Changes to a minibinder against a TetR-type helix-turn-helix protein

A binder at this site had to cover a largely helical surface where nonpolar side chains and proline rings lay among amides, hydroxyls and a few charges. The chemical problem was to bury the greasy parts without leaving the polar groups short of partners. The target was an HTH tetR-type domain-containing protein from Pseudomonadota, possibly one domain of it. All structures and changes in binding described here were a model's predictions, not laboratory observations.

Target sequence: MVYPSKTNRDTIISATLSLVEREGAEALTLRRLAAEIGVTANAIYRYFRSLEVLVAAAADAVAKRLHNFVESSMANWPPALPPDQRVRRLLMLHGEFTTNNPSLYRILFSASREAEAELPTPHWRGQLFLQSMNIIAPLVSPSDATLATTTFWSLMHGIWELRRAGVLKDKGQDAIDDYAFEALIRGVHR

Starting binder, 66 residues: MRELTPEERAIEVLRRAERALNDGDDDELAFLARQAKREDDPAGQSFLDAVEQFAGPERLARYLRR

Predicted complex (target, then binder):
């Protein structure tokens, strides 16, 4: 095996996402990734002291993709779009991302708090959370903004898990999303 | 200059925090956290909870030390 003279943090993260996209998150090991890039596992270790830290960096890269997907759609939103319709579109965009990128979405929430502590800050998970919060906050009392945003993320994740497990497969895919949206809106308008 | 309602102030903090993250401006994020702590109102507490969620309790503690 020839040691490559040029590998770096971004190349390793990109290869990680590519491997996960092709073969699923369960395919990700340091050995498999090293083979994918054409380096030794030790070369990866120089940038990421553990697989857990690499997974945290990969999760952050997925958060960037989701953030940018939402941002590019928001650029086309009418200026007068009402706040509740902004939240509905946010929910639909997250649903579209998870449908089109199920293996990457699985990575997004895989990181431990300890592994995340090694990421540089600011980081894309924070930006993704604040993006959602800025869209949701006009709809709610200011004291509820974090809880409402957390509830939005919890609903999206729960729906994704049930859909992936096949529990929702033969129902209209929009019906549960619509019900979750209406439940969220009614709940924050106390 | 027109006074901002509490709701408008809370939204402004979120906009500034988002810009601070985009710019890598950790000092601004820390300033916003300290301001929220000093004001000690429910909107400020909501913002501090958000910072703890995305940055972690140790980093929030560092922001608040000054």
């Amino acid at each position: 095996m020839v040691y490559p003279s040029k590998t770096n943090r971004d190349t390793i993260i990109s290869a990680t996402l590519s491997l996960v996209e092709r073969e699923g998150a369960e395919a990700l090991t340091l050995r498999r990734l090293a083979a994918e890039i054409g380096v030794t596992a030790n070369a990866i270790y120089r940038y990421f002291r553990s697989l857990e830290v690499l997974v945290a960096a990969a999760a952050d890269a997925v958060a960037k993709r989701l953030h940018n997907f939402v941002e590019s759609s928001m650029a086309n939103w009418p200026p007068a779009l009402p706040p509740d319709q902004r939240v509905r579109r946010l929910l639909m965009l997250h649903g579209e991302f998870t449908t089109n990128n199920p293996s990457l979405y699985r990575i997004l929430f895989s990181a431990s708090r300890e592994a995340e502590a090694e990421l540089p800050t600011p980081h894309w998970r924070g930006q993704l959370f604040l993006q959602s919060m800025n869209i949701i906050a006009p709809l709610v009392s200011p004291s509820d903004a974090t809880l409402a945003t957390t509830t939005f993320w919890s609903l999206m994740h729960g729906i994704w898990e049930l859909r992936r497990a096949g529990v929702l497969k033969d129902k209209g895919q929009d019906a549960i999303d619509d019900y979750a949206f209406e439940a969220l809106i009614r709940g924050v308008h106390r | 200059m027109r006074e901002l309602t509490p709701e408008e102030r809370a939204i402004e903090v979120l906009r500034r925090a988002e810009r601070a993250l985009n710019d890598g401006d950790d000092d601004e994020l820390a300033f916003l956290a300290r301001q929220a702590k000093r004001e000690d109102d429910p909107a400020g507490q909501s913002f501090l909870d958000a910072v703890e969620q995305f940055a972690g309790p140790e980093r929030l503690a560092r922001y608040l030390r000054r």

The binder met the target mainly through helices 1 and 3. Each variant was made from, and compared with, the best design up to that point, called the reference. At first this was the starting binder.

In E7L+F54E, the changes fell on binder E7 in helix 1, which rested against target P142, and F54 in helix 3, which covered target G126 and L130. By the model, the variant was much less likely to bind. It could not be placed reliably on the target, so its contacts were unknown. A carboxylate on that nonpolar patch would plausibly be costly, though E7L may have contributed.

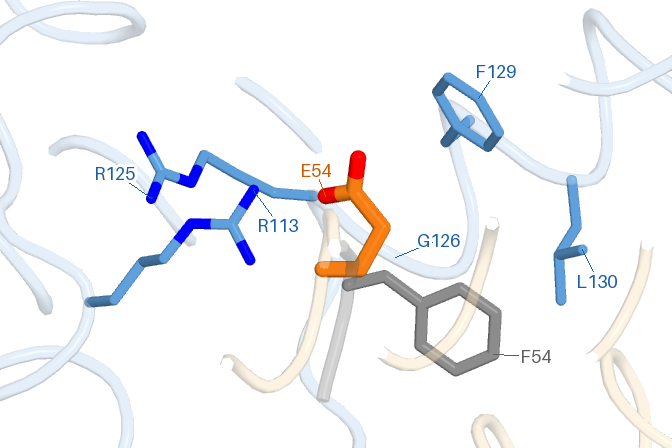
F54E near target G126, F129 and L130, with the old side chain gray, the new one orange and target residues blue, as in all the close-ups. Dashes in these pictures mark polar contacts in a single prediction; the text counts only contacts that most of the models share.

L21I+D49R replaced the binder's L21 in helix 1, which lay against target P122, G126, Q127 and L130, and D49 in helix 3, which grazed target T146. Binding became far less likely in the model. I21 lost G126 and the backbone hydrogen bond to Q127, while R49 leaned on T146 and bonded to the backbone of target S143. Binder A50 also left target M133. The branched isoleucine or the long arginine may have shifted the helices.

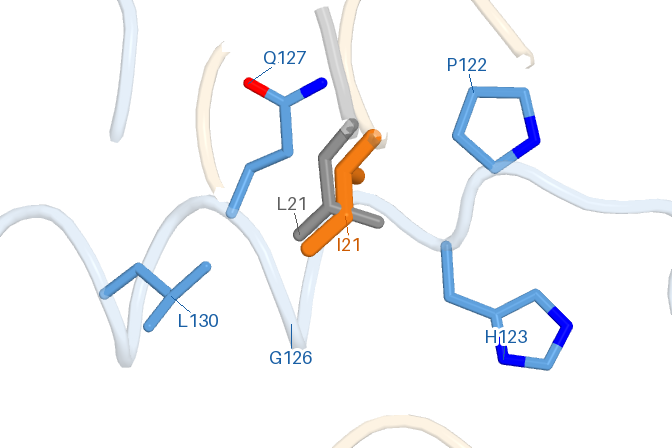
L21I beside target P122, G126, Q127 and L130.

A43P+E52K altered binder helix 3, where A43 touched target P142 and E52 only brushed target R113. The model rated the pair less likely to bind. P43 still met P142, but K52 had no lasting contact, and binder P42 lost target S143. Proline may have distorted the helix, or lysine may have removed a weak attraction to R113.

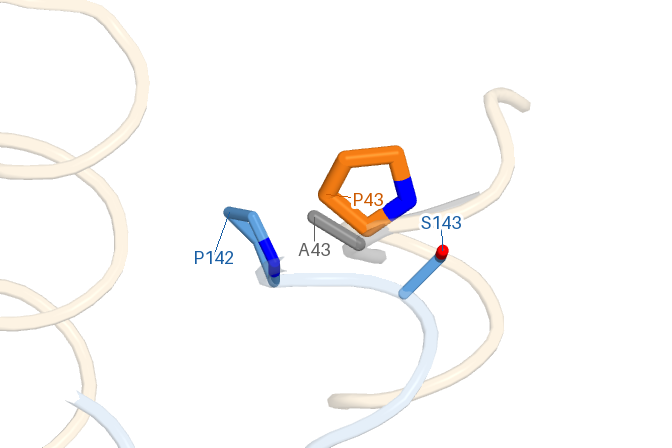
A43P next to target P142 and S143.

R15H+L21E changed two residues of binder helix 1: R15, at the margin of target N134, and L21, on the patch around target Q127. This variant was less likely to bind, by the model. H15 gained hydrogen bonds to N134, and E21 kept Q127 and L130 but lost P122 and G126. A charge beside L130 may have outweighed the new bonds, although neither change was tested alone.

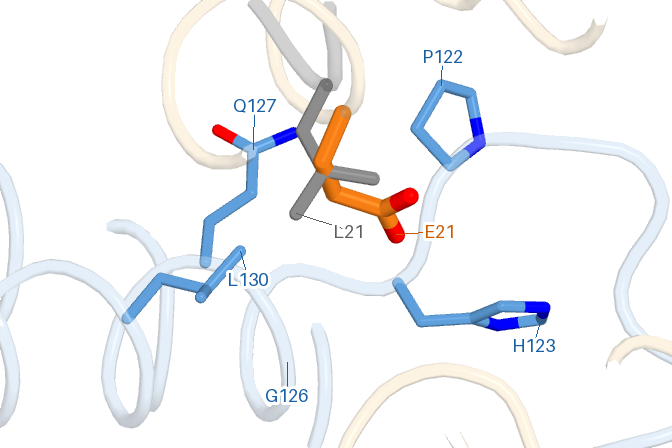
L21E with target P122, G126, Q127 and L130.

S46N enlarged a serine in binder helix 3 that sat against target S143 and hydrogen bonded to both the side chain and backbone of target T146. The predicted chance of binding fell. N46 still bonded to T146 and reached the backbone of target P142 and A145, but binder P42, A43 and A50 each lost a contact. The larger amide probably propped the helix away from the surface, so added hydrogen bonds came at the expense of fit.

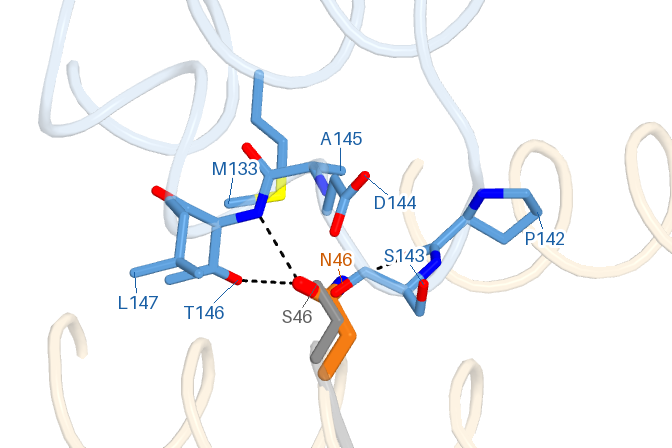
S46N among target P142, S143, A145 and T146.

F54L exchanged the binder's aromatic ring over target G126 and L130 for a smaller aliphatic group. The model judged it much less likely to bind and found no dependable arrangement for the complex. Since leucine and the earlier glutamate both accompanied large losses, being nonpolar was apparently not enough. Glycine leaves a shallow hollow on a helix, which a broad, flat ring may fill especially well.

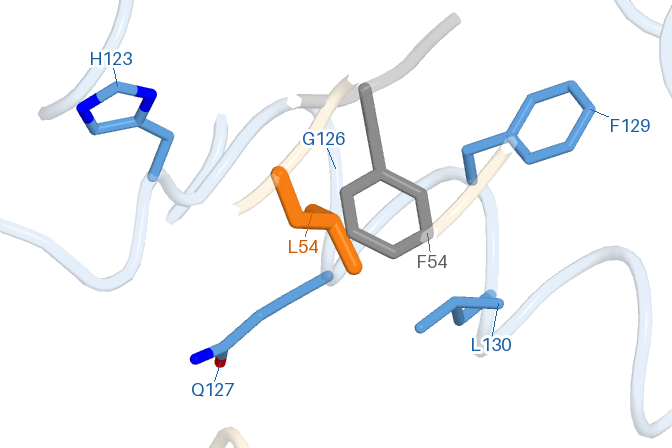
F54L facing target G126, F129 and L130.

A17S added a hydroxyl to an alanine in binder helix 1 that only just reached target L130. The result was less likely to bind, according to the model. S17 stayed at the fringe of L130, and binder R15 gained a backbone hydrogen bond to target N134. These contacts did not explain the loss; an unpartnered hydroxyl or serine's weaker helix preference might.

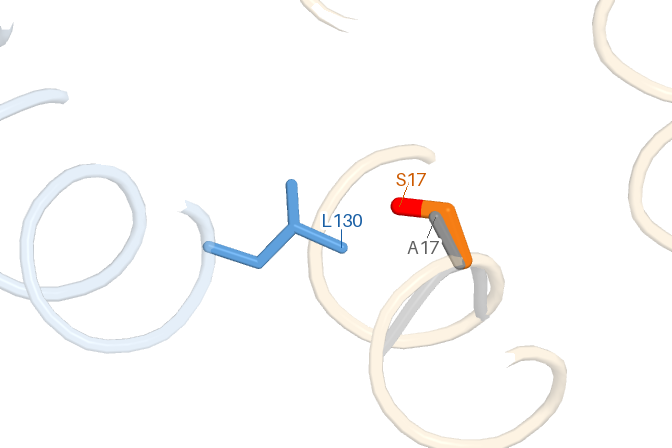
A17S near target L130.

E18R+R59S involved binder E18, which hydrogen bonded to target N134 close to the like charge of target E71, and R59 in helix 4, which lay on target T121. In the model, binding became less likely. R18 formed a salt bridge with E71 and touched target L130 and Q131, but gave up the N134 bond, while S59 had no stable contact. The new charge pair apparently did not repay what was lost.

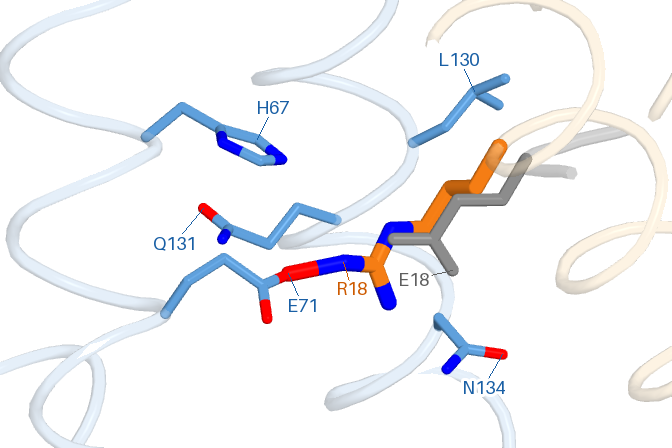
E18R with target E71, L130, Q131 and N134.

L21A trimmed the binder leucine that spanned target P122, G126, Q127 and L130. By the model, the variant was about as likely to bind as the reference, and it was not kept. A21 retained only the backbone hydrogen bond to Q127, while binder R15 and S46 gained hydrogen bonds involving backbone. Leucine's packing therefore seemed dispensable, and the earlier losses with isoleucine and glutamate more probably came from what those residues introduced or from their partner changes.

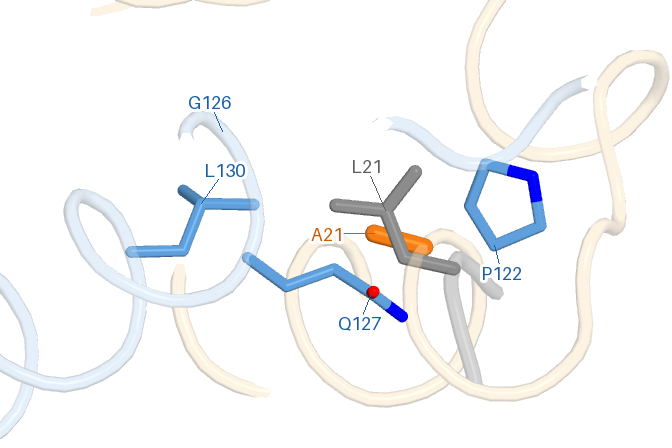
L21A opposite target P122, G126, Q127 and L130.

Q35N shortened a glutamine in binder helix 2 that had no regular contact with the target. The modelled likelihood of binding was essentially unchanged, and the reference stayed. N35 was also clear of the target, as expected for a conservative change outside the interface, although binder N22 picked up a hydrogen bond to target Q127.

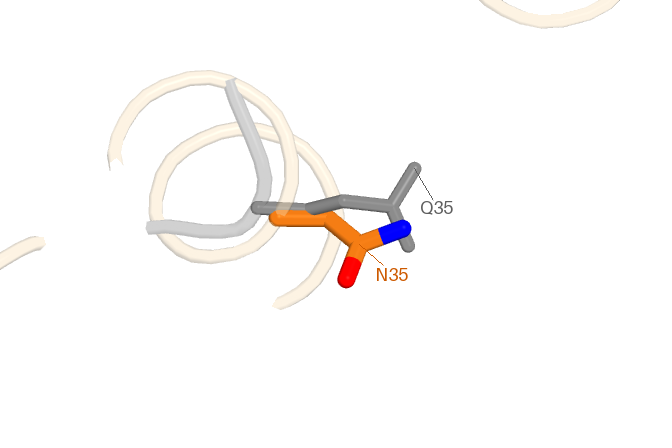
Q35N, with no target residue close enough to be drawn.

G24L put a side chain on a binder loop glycine that skimmed target P122. The variant was far less likely to bind, by the model, which could not settle on a placement for it. Glycine allows backbone angles that other residues resist, so leucine may have strained the turn after helix 1 or crowded the target's loop.

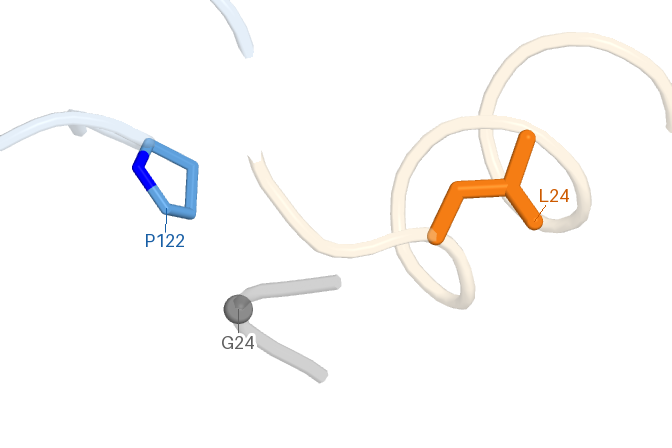
G24L near target P122, with the variant laid onto the earlier design's pose.

A10F placed an aromatic ring in binder helix 1, where alanine had touched only target P142. The model found this variant much more likely to bind, and it became the reference. F10 reached target M133 and A145 as well as P142. Binder I11 gained target A137 and Q53 gained target F129, though L21, P42 and A50 lost some contacts. The ring probably filled a nonpolar recess that a methyl group had left largely empty.

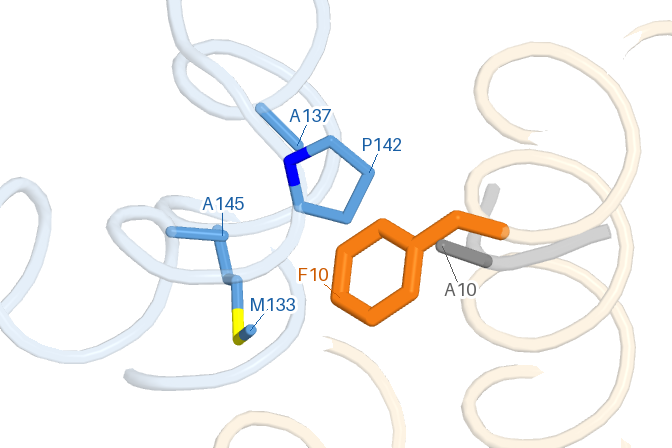
A10F among target M133, A137, P142 and A145.

L21S+S46K replaced binder L21, now against target P122 and Q127, and S46, hydrogen bonded to target T146 and the backbone of P142. Predicted binding became much less likely, and no trustworthy complex emerged. Because alanine had been tolerated at 21 and asparagine had been unfavorable at 46, the long lysine was the stronger suspect, but serine's share was unknown.

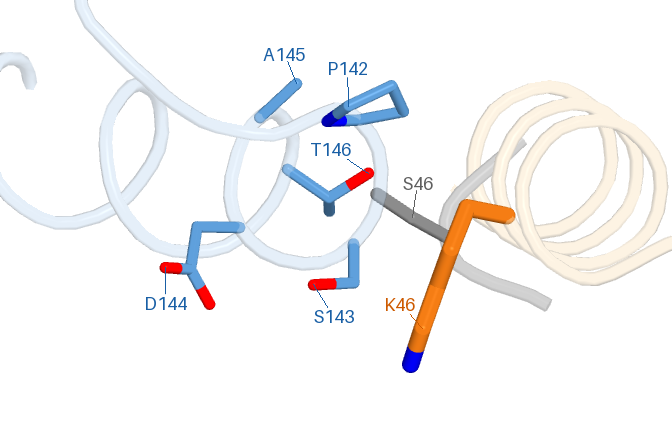
S46K beside target P142, S143 and T146.

I11L+Q53I changed binder I11, on target A137 and P138, and Q53, on target F129. Together they made binding more likely, by the model, and both were carried forward. L11 and I53 kept the same partners, while binder L21 regained target G126 and L130. Isoleucine may suit an aromatic neighbor better than a polar amide does, and leucine favors a helix more than isoleucine does, but the gain could not be assigned to either.

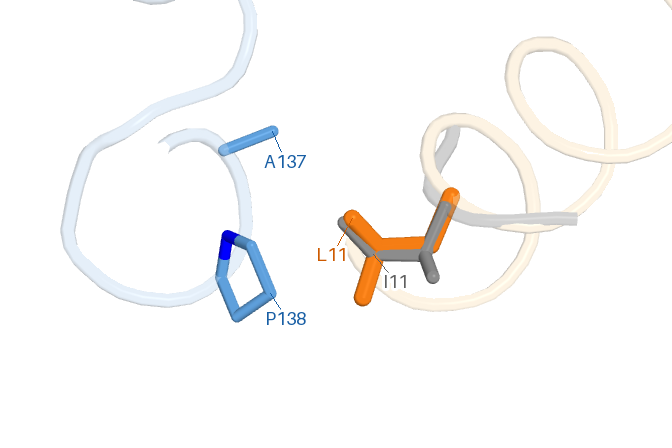
I11L against target A137 and P138.

L21H+N22H introduced histidines at the end of binder helix 1, where L21 covered target P122, G126, Q127 and L130 and N22 scarcely reached Q127. The variant was more likely to bind, in the model's estimate, and became the reference. H21 traded P122 for target H123 and hydrogen bonded to Q127. H22 lay against target W124 and Q127, with a backbone hydrogen bond to the latter, and binder E18 no longer sat close to target E71. Rings that can both pack and hydrogen bond plausibly suited this mixed surface, though only the pair was tested.

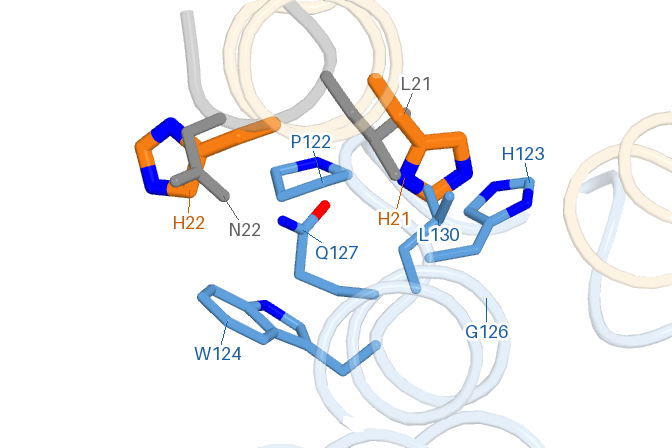
L21H+N22H with target H123, W124, G126, Q127 and L130.

E7G+L11I removed the binder side chain resting on target P142 and restored isoleucine in place of the leucine on target A137 and P138. The model saw about the same chance of binding, so the reference was retained. G7 hardly met P142, I11 kept both partners, and binder L14 and R15 lost their backbone hydrogen bonds to target N134. Unless the changes offset each other, E7 mattered little and either isomer served at 11.

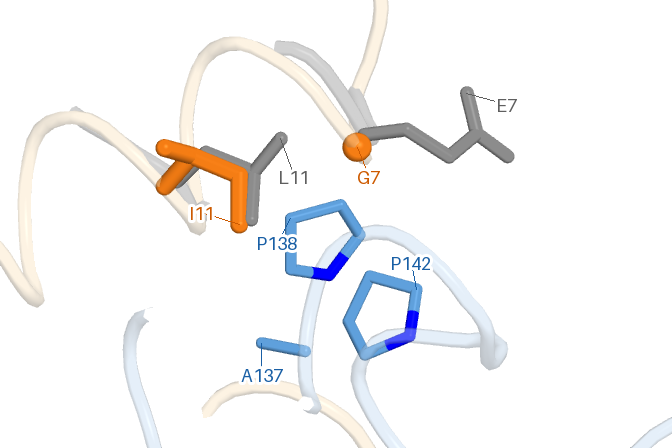
E7G+L11I near target A137, P138 and P142.

E18T+S46Y altered binder E18, which touched target L130 and bonded to Q127 and N134, and S46, with its hydrogen bonds to target P142 and T146. This combination was less likely to bind, by the model. T18 preserved the glutamate's contacts, whereas Y46 lay on P142 and S143 without any of the serine's bonds, and binder D49 lost T146. That pointed toward the tyrosine, in line with the other large residues at 46, without clearing the threonine.

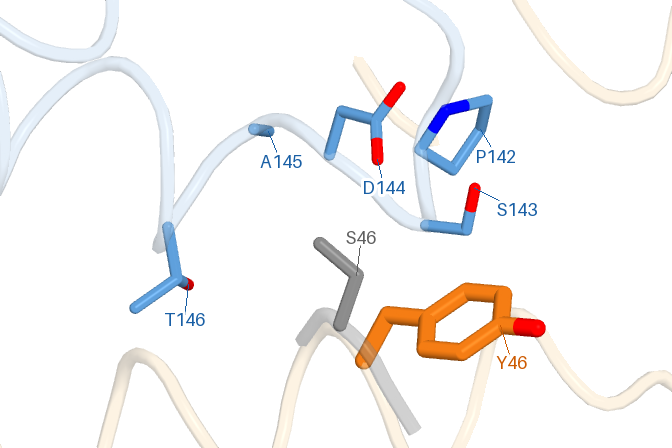
S46Y over target P142, S143 and T146.

G24S+A50N changed the binder's loop glycine, now just within reach of target T121, and A50 in helix 3, which touched target M133. The model put the variant as less likely to bind than the reference. S24 hydrogen bonded to T121 and N50 still met M133, but binder F10 lost its contact with that methionine. The amide may have disturbed this nonpolar cluster, or the turn may again have missed its glycine.

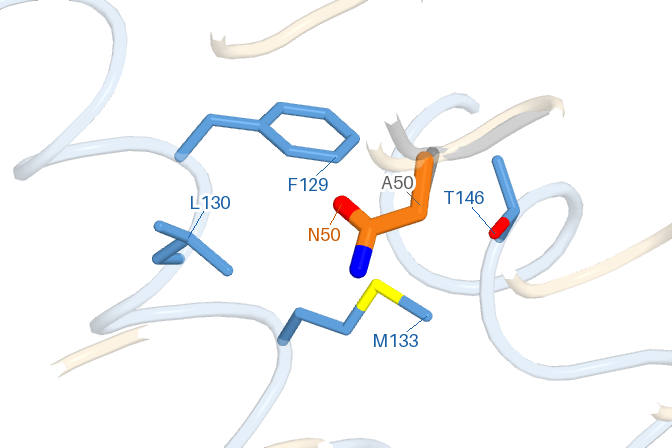
A50N near target F129, L130, M133 and T146.

The best design overall was the reference carrying A10F+I11L+L21H+N22H+Q53I. By the model, it was far more likely to bind than the starting binder, and its interface was predicted with confidence.

Final binder: MRELTPEERFLEVLRRAERAHHDGDDDELAFLARQAKREDDPAGQSFLDAVEIFAGPERLARYLRR

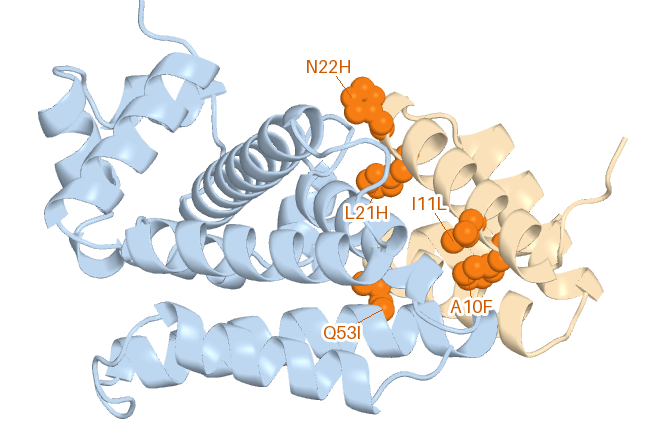
The whole final complex, with the target pale blue, the binder pale orange and the side chains that differ from the start as orange spheres.

For this target, the predictions favored aromatic rings at two binder positions: F10 against target M133, P142 and A145, and F54 over target G126 and L130. Around them, the preferred design had aliphatic side chains at 11, 14 and 53, facing target P138, M133 and F129 respectively, and alanines at 17 and 50. Its polar contacts came from a small serine at 46 bonded to target T146, E18 bonded to target N134, and the histidine pair at 21 and 22 around target H123, W124 and Q127.

The predictions argued against enlarging position 46, replacing F54 or the loop glycine at 24, and adding a polar group at 17. Evidence against a polar residue at 50 or proline at 43 was weaker, since each came with another change. Extra hydrogen bonds or a salt bridge did not by themselves make binding more likely in the model, which responded best to filling nonpolar space while keeping the close fit of both helices.